The target is FdtC, from Enterobacterales.

Target sequence: MLKLVEYDRTFLDLSMKWLSDPEIASLVMVPSFTKVQQECFFNSLPTRENYYIKGLIYNGYPIGAAGIKNIYKEKGEYWGYIGEKQFWGKGIGKDIIRLIINNAKILGLTSLYLNVHRDNERAQKLYEKYGFIRMSVRGSVILMERSI

Starting minibinder sequence: MTLRERAEKIFIEFMAYLSKKDPEFKSGMKKNRKDKEKIIEFLEKKLKKYAKRKGISEEMYQEILKVLREFVYTLPSNPAFFFLFFGLDQ

Backbone model:
């Protein structure tokens, strides 16, 4: 069972491991950050208005993070990853996107968008199933969007 | 803890203080977001006042300045990630 929880220090510490993996970092399209930069990020969370982040717990295990970034004029960008690779391919992605869409509604957003690699056909099909429509392509990245 | 490790801890606390308590922090970072040298100047002015208030020694202050400069110079050039580290919304 997948749950969204507050992104606390447990997730910060694990994220340093997860995002140091080049495969995971490339999937979330996040550059390498220093420990000092990660700590500053964590301490900034209580003051953010346009950034929503949650920890992912699956059957009691912390497995990743997800959220909505770049919130502006009632639109936001979905993002998320499973940092524990043993949980990949188990259908958990559908539960993540469903829970984040519900939180977007609570936040009052009117649309969500996301960026997905063109070679990630499984994720593309998942997003289409949850109402995302292909909007544009830039290089190897597909922009998809849905209304809330 | 080494001198550098202590300086990093103080810098992290300083940045948290700015994002929580300094009304000029968000606007100053946004105004200068395309010029890392101006970001450094902005933060150094704030750090000087912070260090004086906290009674930080000159040796420690100089080490924190090194941490500050390194932090800014290693920030990603992509504006979306730049805002990520400073807790700034557009």
């Amino acid at each position: 069972m997948l749950k969204l929880v507050e992104y606390d220090r447990t997730f910060l510490d694990l994220s340093m491991k997860w995002l140091s993996d080049p495969e995971i970092a490339s999937l979330v399209m996040v550059p390498s950050f220093t420990k000092v930069q990660q700590e500053c990020f964590f301490n900034s969370l209580p003051t953010r208005e346009n950034y929503y982040i949650k920890g992912l717990i699956y059957n009691g295990y912390p497995i990743g993070a997800a959220g909505i970034k770049n919130i502006y004029k009632e639109k936001g960008e979905y993002w998320g990853y499973i940092g524990e690779k043993q949980f990949w391919g188990k259908g958990i992605g559908k539960d993540i996107i469903r829970l984040i869409i519900n939180n977007a509604k609570i936040l009052g957003l009117t649309s969500l968008y996301l960026n997905v690699h063109r070679d990630n056909e499984r994720a593309q099909k998942l997003y289409e199933k949850y109402g995302f429509i292909r909007m544009s392509v830039r290089g190897s990245v597909i922009l998809m969007e849905r209304s809330i | 803890m080494t001198l550098r490790e202590r300086a990093e801890k103080i810098f992290i606390e300083f940045m948290a203080y700015l994002s929580k308590k300094d009304p000029e922090f968000k606007s100053g970072m946004k105004k200068n977001r395309k010029d890392k040298e101006k970001i450094i100047e902005f933060l150094e002015k704030k750090l000087k006042k912070y260090a004086k208030r906290k009674g930080i020694s000159e040796e420690m202050y100089q080490e924190i300045l090194k941490v500050l400069r390194e932090f800014v110079y290693t920030l990603p050039s992509n504006p979306a990630f730049f805002f990520l580290f400073f807790g700034l919304d557009q």

All structures and effects on binding described here are computed predictions, and none is measured.

If the binder edits M15Y, K26S, F71L and F85L were made, binding would probably be compromised. On helix 4, L71 keeps target V36 and Q37 but no longer reaches C40, perhaps because leucine is smaller than phenylalanine. Y15 on helix 1 still packs against target C40, and L85 on helix 5 against target F33 and Q37, while S26 gives up a faint contact with target T47. The starting design remains the incumbent, the best design so far.

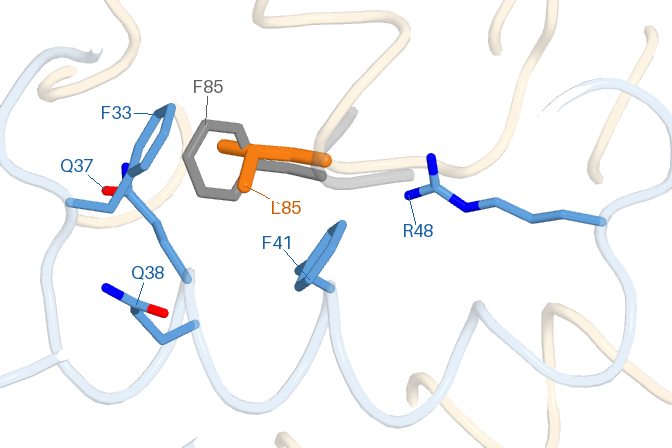
F85L beside target F33, Q37 and F41, with the old side chain gray, the new one orange and target residues blue. Here and below, any dashes link polar atoms that lie close in one sampled model; only those that persist from model to model count as bonds in the text.

With P76A, F85W and D89E, the predicted association deteriorates. The binder's loop proline rests against target P31 and F33, and alanine makes no steady contact in its place. The bulkier W85 trades target F33 and Q37 for C40, and E89 loses the aspartate's hydrogen bond to the backbone of target N50. Any of these losses could contribute, and the edits are dropped.

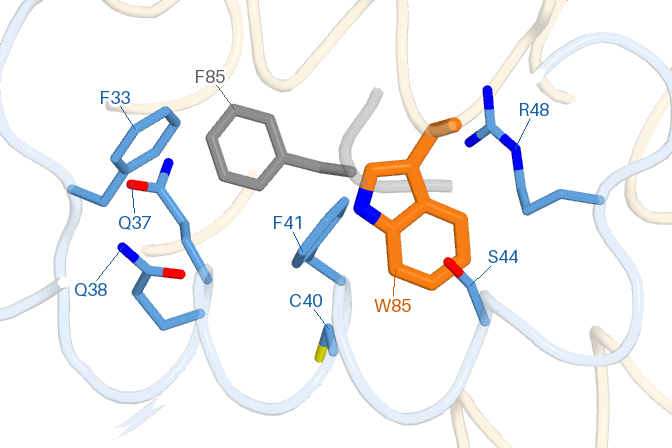
F85W with target F33, Q37, C40 and F41.

The next candidate carries F11Q, I12F, F71Y and F85V, and is predicted to bind far more weakly than the incumbent. It has no reliable docked structure, so its contacts cannot be read. In the incumbent, binder F11, I12 and F71 all cover target V36, and F85 lies against target F33 and Q37. Changing the size or polarity of all these side chains together may disrupt that largely nonpolar surface. The incumbent stays.

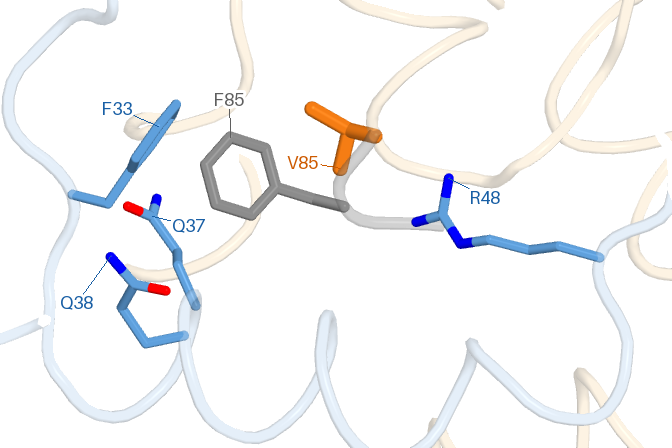
F85V, with the variant laid onto the earlier design's pose, near target F33, Q37 and R48.

If F81Y and D89N were made, binding would probably be about unchanged. On helix 5, Y81 keeps target V30 and P31, loses F33, and uses its new hydroxyl group to make a hydrogen bond to the backbone of target M29. N89 still touches target N50 but loses the hydrogen bond to its backbone. Gains and losses may cancel, and neither edit is kept.

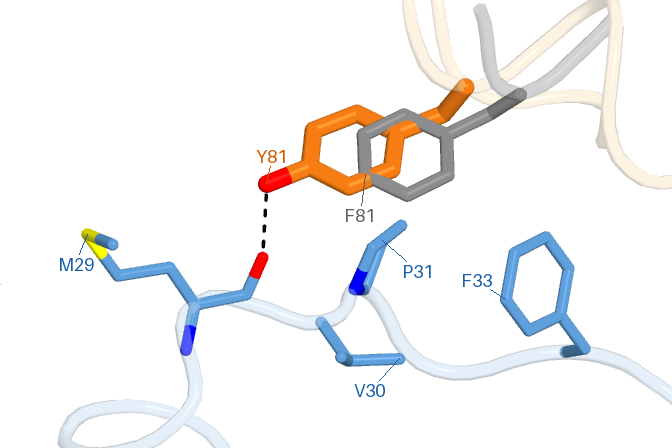
F81Y with target M29, V30, P31 and F33.

With K45R and F83S, the association seems to improve in the prediction. Position 45, on helix 3, has no steady target contact before or after, and S83 removes a ring that only grazes target R48. Elsewhere, binder L75 gains target Q37, L84 gains target K69, and the F85 backbone bonds to target R48, while F81 loses target F33 and L84 loses target F41. The edited residues' own contacts do not explain the gain, which may be indirect. This candidate becomes the incumbent.

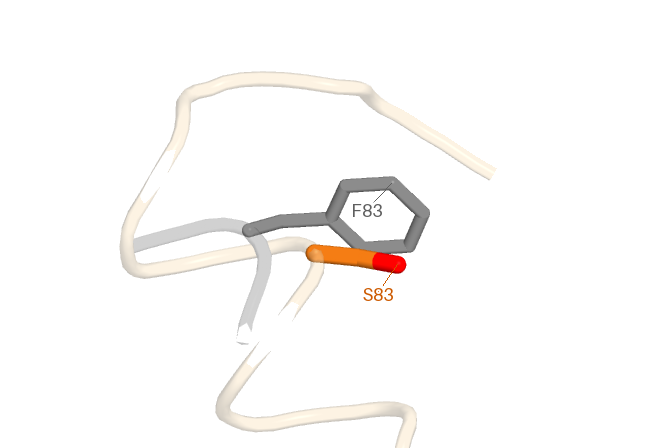
F83S, with no target residue close enough to be drawn.

The candidate with S19I, K34Y, F71M and L84Y is predicted to bind more strongly than the incumbent. On helix 1, serine only brushes target T47, whereas I19 packs against target C40 and S44, and neighbouring K20 now reaches target N43. Y84 exchanges target Y51 and K69 for V30 and F41, keeping its backbone hydrogen bond to target R48. M71 trades target C40 for V36 and keeps Q37, while Y34 makes no steady contact. Broader helix 1 coverage and aromatic packing at 84 are plausible causes, though neither is isolated. All four edits carry forward.

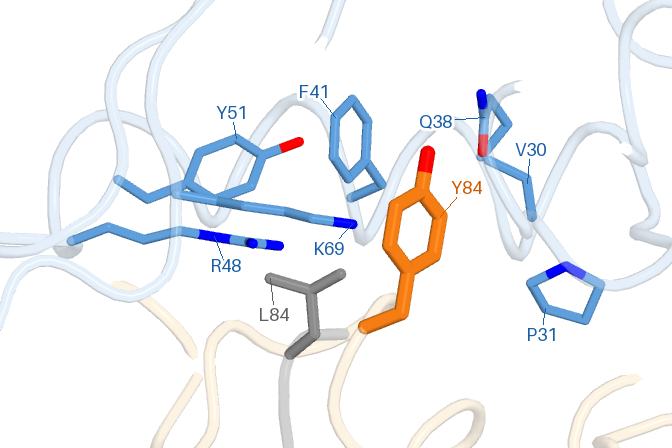
L84Y with target V30, F41, R48, Y51 and K69.

If L75N and Y84E were made, binding would probably suffer. Polar N75 only skims target Q37, which the loop leucine packs against, and binder T74 loses its hydrogen bond to that glutamine. E84 forms a salt bridge with target K69 but abandons V30 and F41. The charge pair apparently fails to make up for the combined losses, so the incumbent stays.

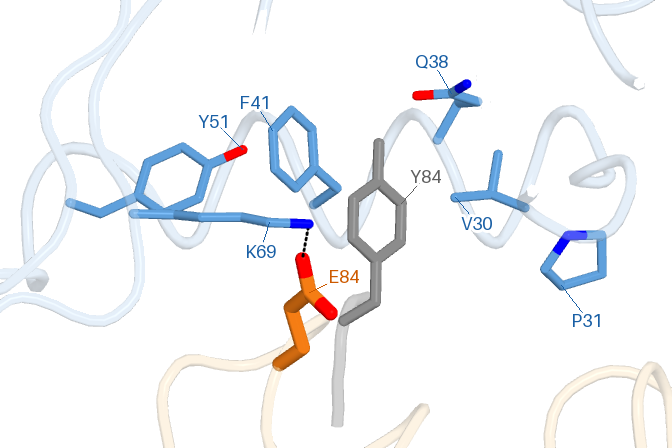
Y84E with target V30, F41 and K69.

With I19V, L75V, F81Y and G87N, the modelled association deteriorates sharply. The shorter V19 sits on target S44 and T47 and no longer reaches C40. V75 keeps target Q37, Y81 again bonds to the target M29 backbone, and N87 packs against target R48. Binder Y84 and F85 lose target V30 and P31, respectively. Poorer nonpolar packing may outweigh the added contacts, and the edits are discarded.

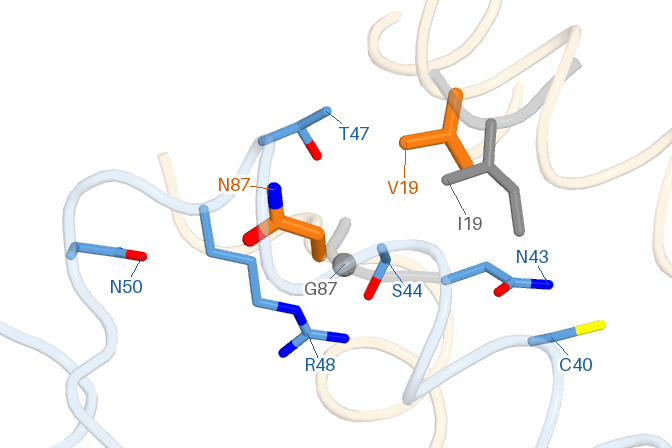
I19V and G87N with target C40, S44, T47 and R48.

The candidate with M15I and V67I is expected to bind far more weakly than the incumbent. I15 still touches target C40, and I67 on helix 4 turns a marginal contact with target V36 into steady packing. However, binder I19, K20 and M71 lose target C40, N43 and V36, respectively. Branched isoleucine may fit less well than flexible methionine at 15, or I67 may crowd its neighbours. Neither edit is kept.

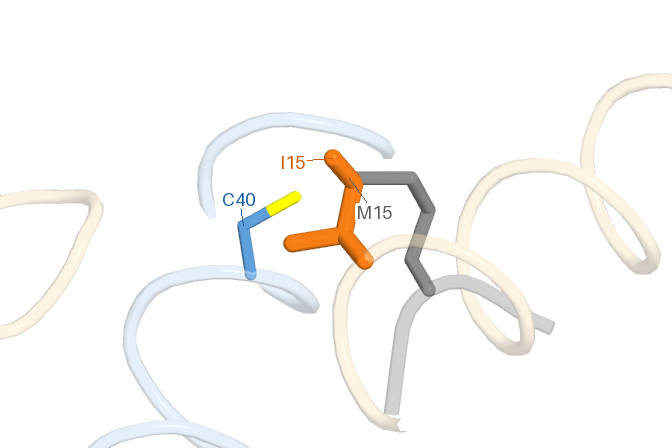
M15I beside target C40.

If I19Y and F85Y were made, binding would probably be severely compromised. Y19 keeps target S44 but loses C40, as does binder F86. Y85 gains a hydrogen bond to the target Q37 backbone and packs against target F41, but gives up P31, F33 and the backbone-to-backbone hydrogen bond with F41. The hydroxyl may draw the ring away from its nonpolar partners. The incumbent stays.

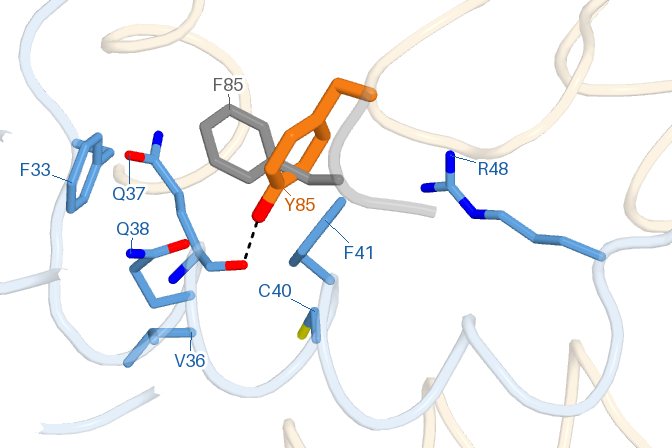
F85Y with target F33, Q37, C40 and F41.

With Y84M and F86S, the predicted association falls off steeply. M84 keeps target F41 and the backbone bond to R48, exchanging V30 for Y51. On the same helix, F86 packs against target C40, but the small, polar S86 makes no steady contact. Binder I19 also leaves target C40, so reduced cover of this cysteine is a possible cause. Both edits are dropped.

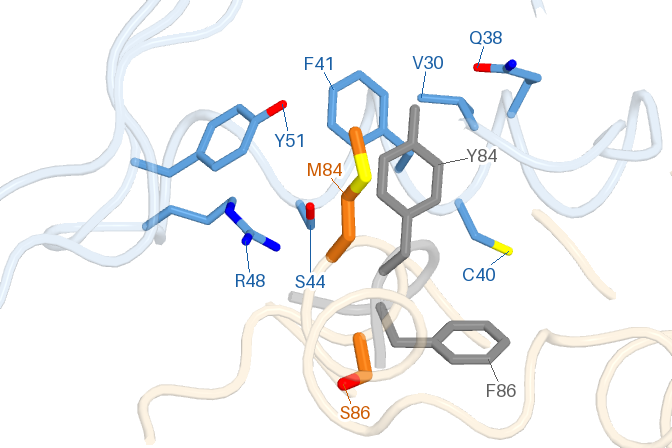
Y84M and F86S with target V30, C40, F41 and Y51.

The candidate with M71F and Y84F is predicted to bind about as strongly as the incumbent. F71 adds target C40 to V36 and Q37, possibly compensating as binder I19 leaves that cysteine. F84 keeps target F41 and swaps V30 for Y51, suggesting that the tyrosine hydroxyl is dispensable in this pairing. Binder A16 and K20 lose target N43 with no evident net cost. The incumbent is retained.

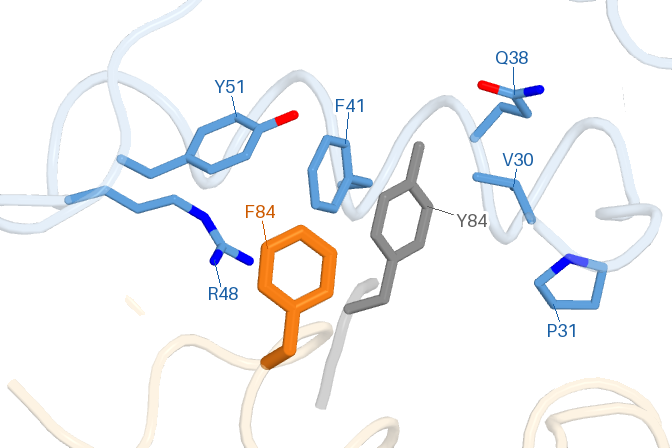
Y84F with target V30, F41, R48 and Y51.

If Y84F, F85M and G87E were made, binding would probably be much weaker. F84 makes the same contacts as in the previous candidate, which points toward the other edits. M85 loses target P31 and the backbone-to-backbone bond with F41, though it packs against that residue. E87 gains hydrogen bonds to the backbone of target E49 and N50, but replacing a flexible glycine may strain the loop. Binder I19 and F86 both lose target C40. The edits are not kept.

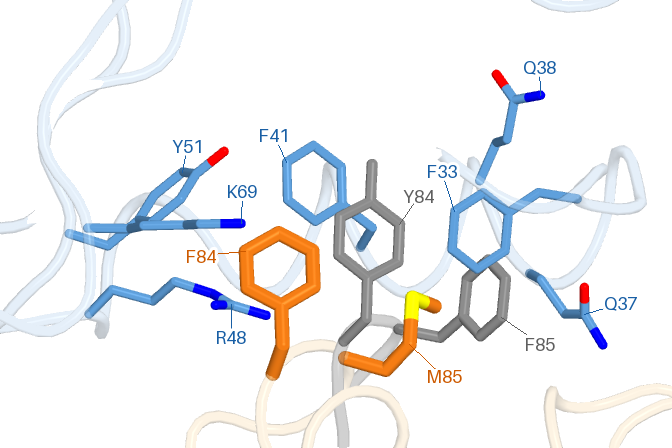
F85M and Y84F with target F33, Q37, F41 and Y51.

With I19N and Y84W, the computed association deteriorates. N19 retains target S44 but loses C40, a nonpolar partner better suited to isoleucine. The larger W84 keeps target F41 and moves from V30 to F33, while neighbouring F85 loses target P31. Either edit could be responsible, and the incumbent stays.

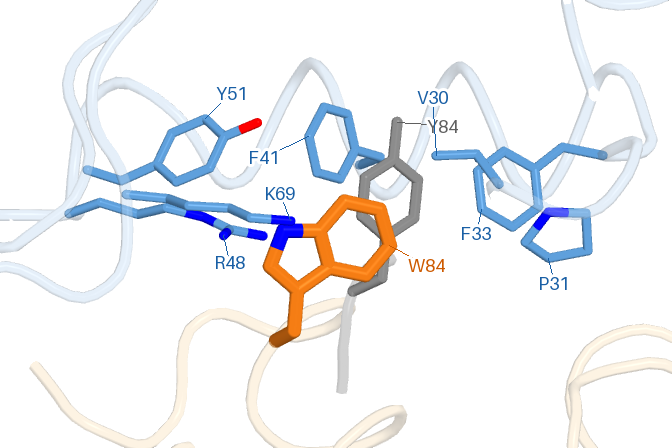
Y84W with target V30, P31, F33 and F41.

The candidate with F81W, F82L and F85L is predicted to bind more strongly than the incumbent. W81 spans target P31 and F33, where phenylalanine reaches only P31. L85 gives up target P31 but keeps F33, Q37 and the backbone bond with F41, and its backbone also bonds to target S44. Position 82 has no steady contact either way. Binder P76 and Y84 now touch target F33 too, so closer packing around that ring may explain the gain. F85L also appears in the weaker first candidate, so its value may depend on its neighbours. All three edits carry forward.

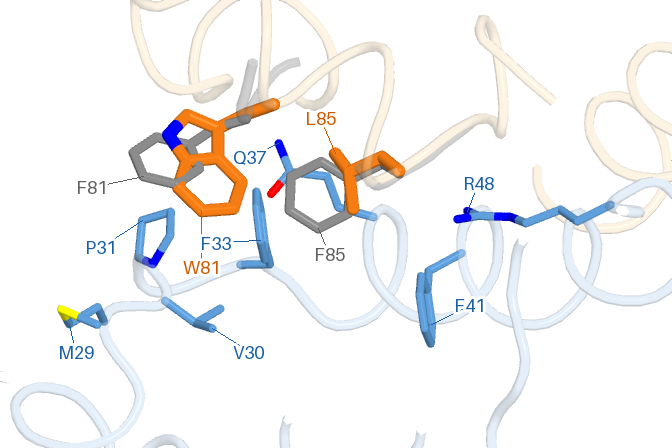
F85L and F81W with target P31, F33, Q37 and F41.

If F11L, K26M, F86M and Q90H were made, binding would probably be badly compromised. L11 only grazes target V36, and M86 loses the ring's contact with target C40. Terminal Q90 packs against target R48 and N50 and bonds to the backbone of N50 and Y51, whereas H90 touches target Y72 instead. M26 loses a faint contact with target T47. With several anchors weakened together, none can be singled out. The incumbent stays.

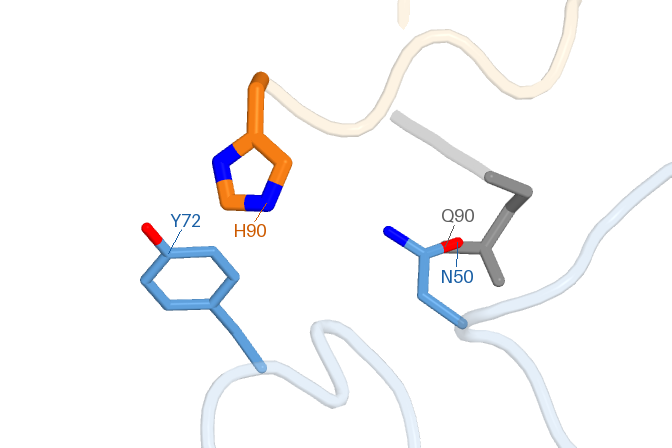
Q90H, with the old binder laid onto the new pose, near target N50 and Y72.

With I19F, Y73R, S77D and L85F, the predicted association deteriorates greatly. F19 shifts from target C40 to N43 while keeping S44, perhaps because the ring fits poorly in isoleucine's place. F85 keeps target F33 and Q37 but loses the backbone bonds with F41 and S44. Positions 73 and 77 have no steady target contact before or after, although their new charges could act indirectly. The edits are discarded.

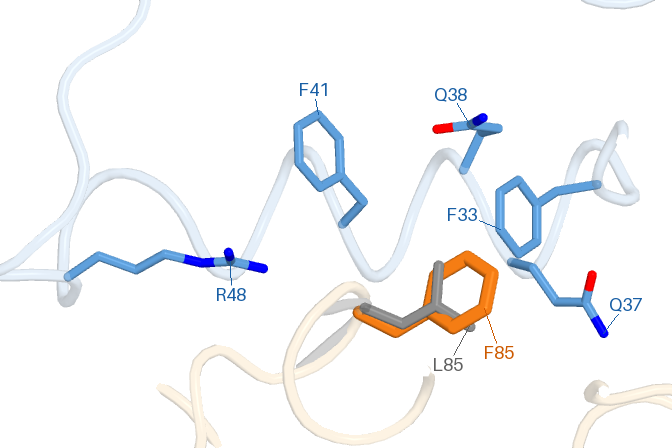
L85F with target F33, Q37, F41 and R48.

The candidate with I12V, K26R, M71K and Y84F is expected to bind far more weakly than the incumbent, and yields no trustworthy pose. In the incumbent, I12 rests on target E39, K26 grazes target T47, M71 packs against target V36 and Q37, and Y84 against target F33 and F41. Placing a charged lysine beside target V36 is a plausible problem, but there are no new contacts to confirm it. The incumbent stays.

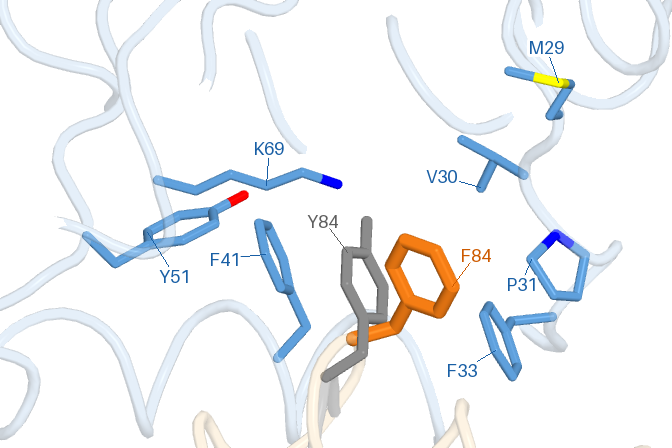
Y84F with target V30, P31, F33 and F41.

The best design overall carries S19I, K34Y, K45R, F71M, F81W, F82L, F83S, L84Y and F85L. It is predicted to bind far better than the start, with a confidently modelled interface.

Final sequence: MTLRERAEKIFIEFMAYLIKKDPEFKSGMKKNRYDKEKIIEFLERKLKKYAKRKGISEEMYQEILKVLREMVYTLPSNPAWLSYLFGLDQ

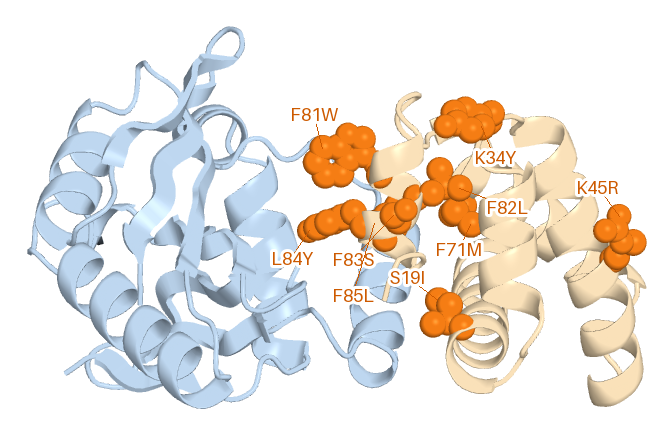
The final complex, with the target pale blue, the binder pale orange and side chains that differ from the start as orange spheres.

The predictions favor nonpolar cover of the target helix bearing V36, Q37 and C40, though no edit is tested alone. Binder F11 covers target V36, while binder M15, I19 and F86 gather around target C40, and I12 rests on target E39. At 19, isoleucine is favored: valine, asparagine, tyrosine and phenylalanine all miss the cysteine and appear only in candidates predicted to be weaker. Position 71 suits methionine or phenylalanine, with binder T74 hydrogen bonding to target Q37 and L75 packing against it.

Against target P31, F33 and F41, the predictions favor proline at binder position 76, a large aromatic at 81, tyrosine or perhaps phenylalanine at 84, and leucine at 85 when paired with W81 and L82. Hydrogen bonds from the backbone of binder 84 and 85, and from Q90 to the backbone of target N50 and Y51, complete the interface. The predictions disfavor charges at 71 or 84, replacing the rings at 11 and 86, and gaining peripheral polar contacts at the expense of this central packing.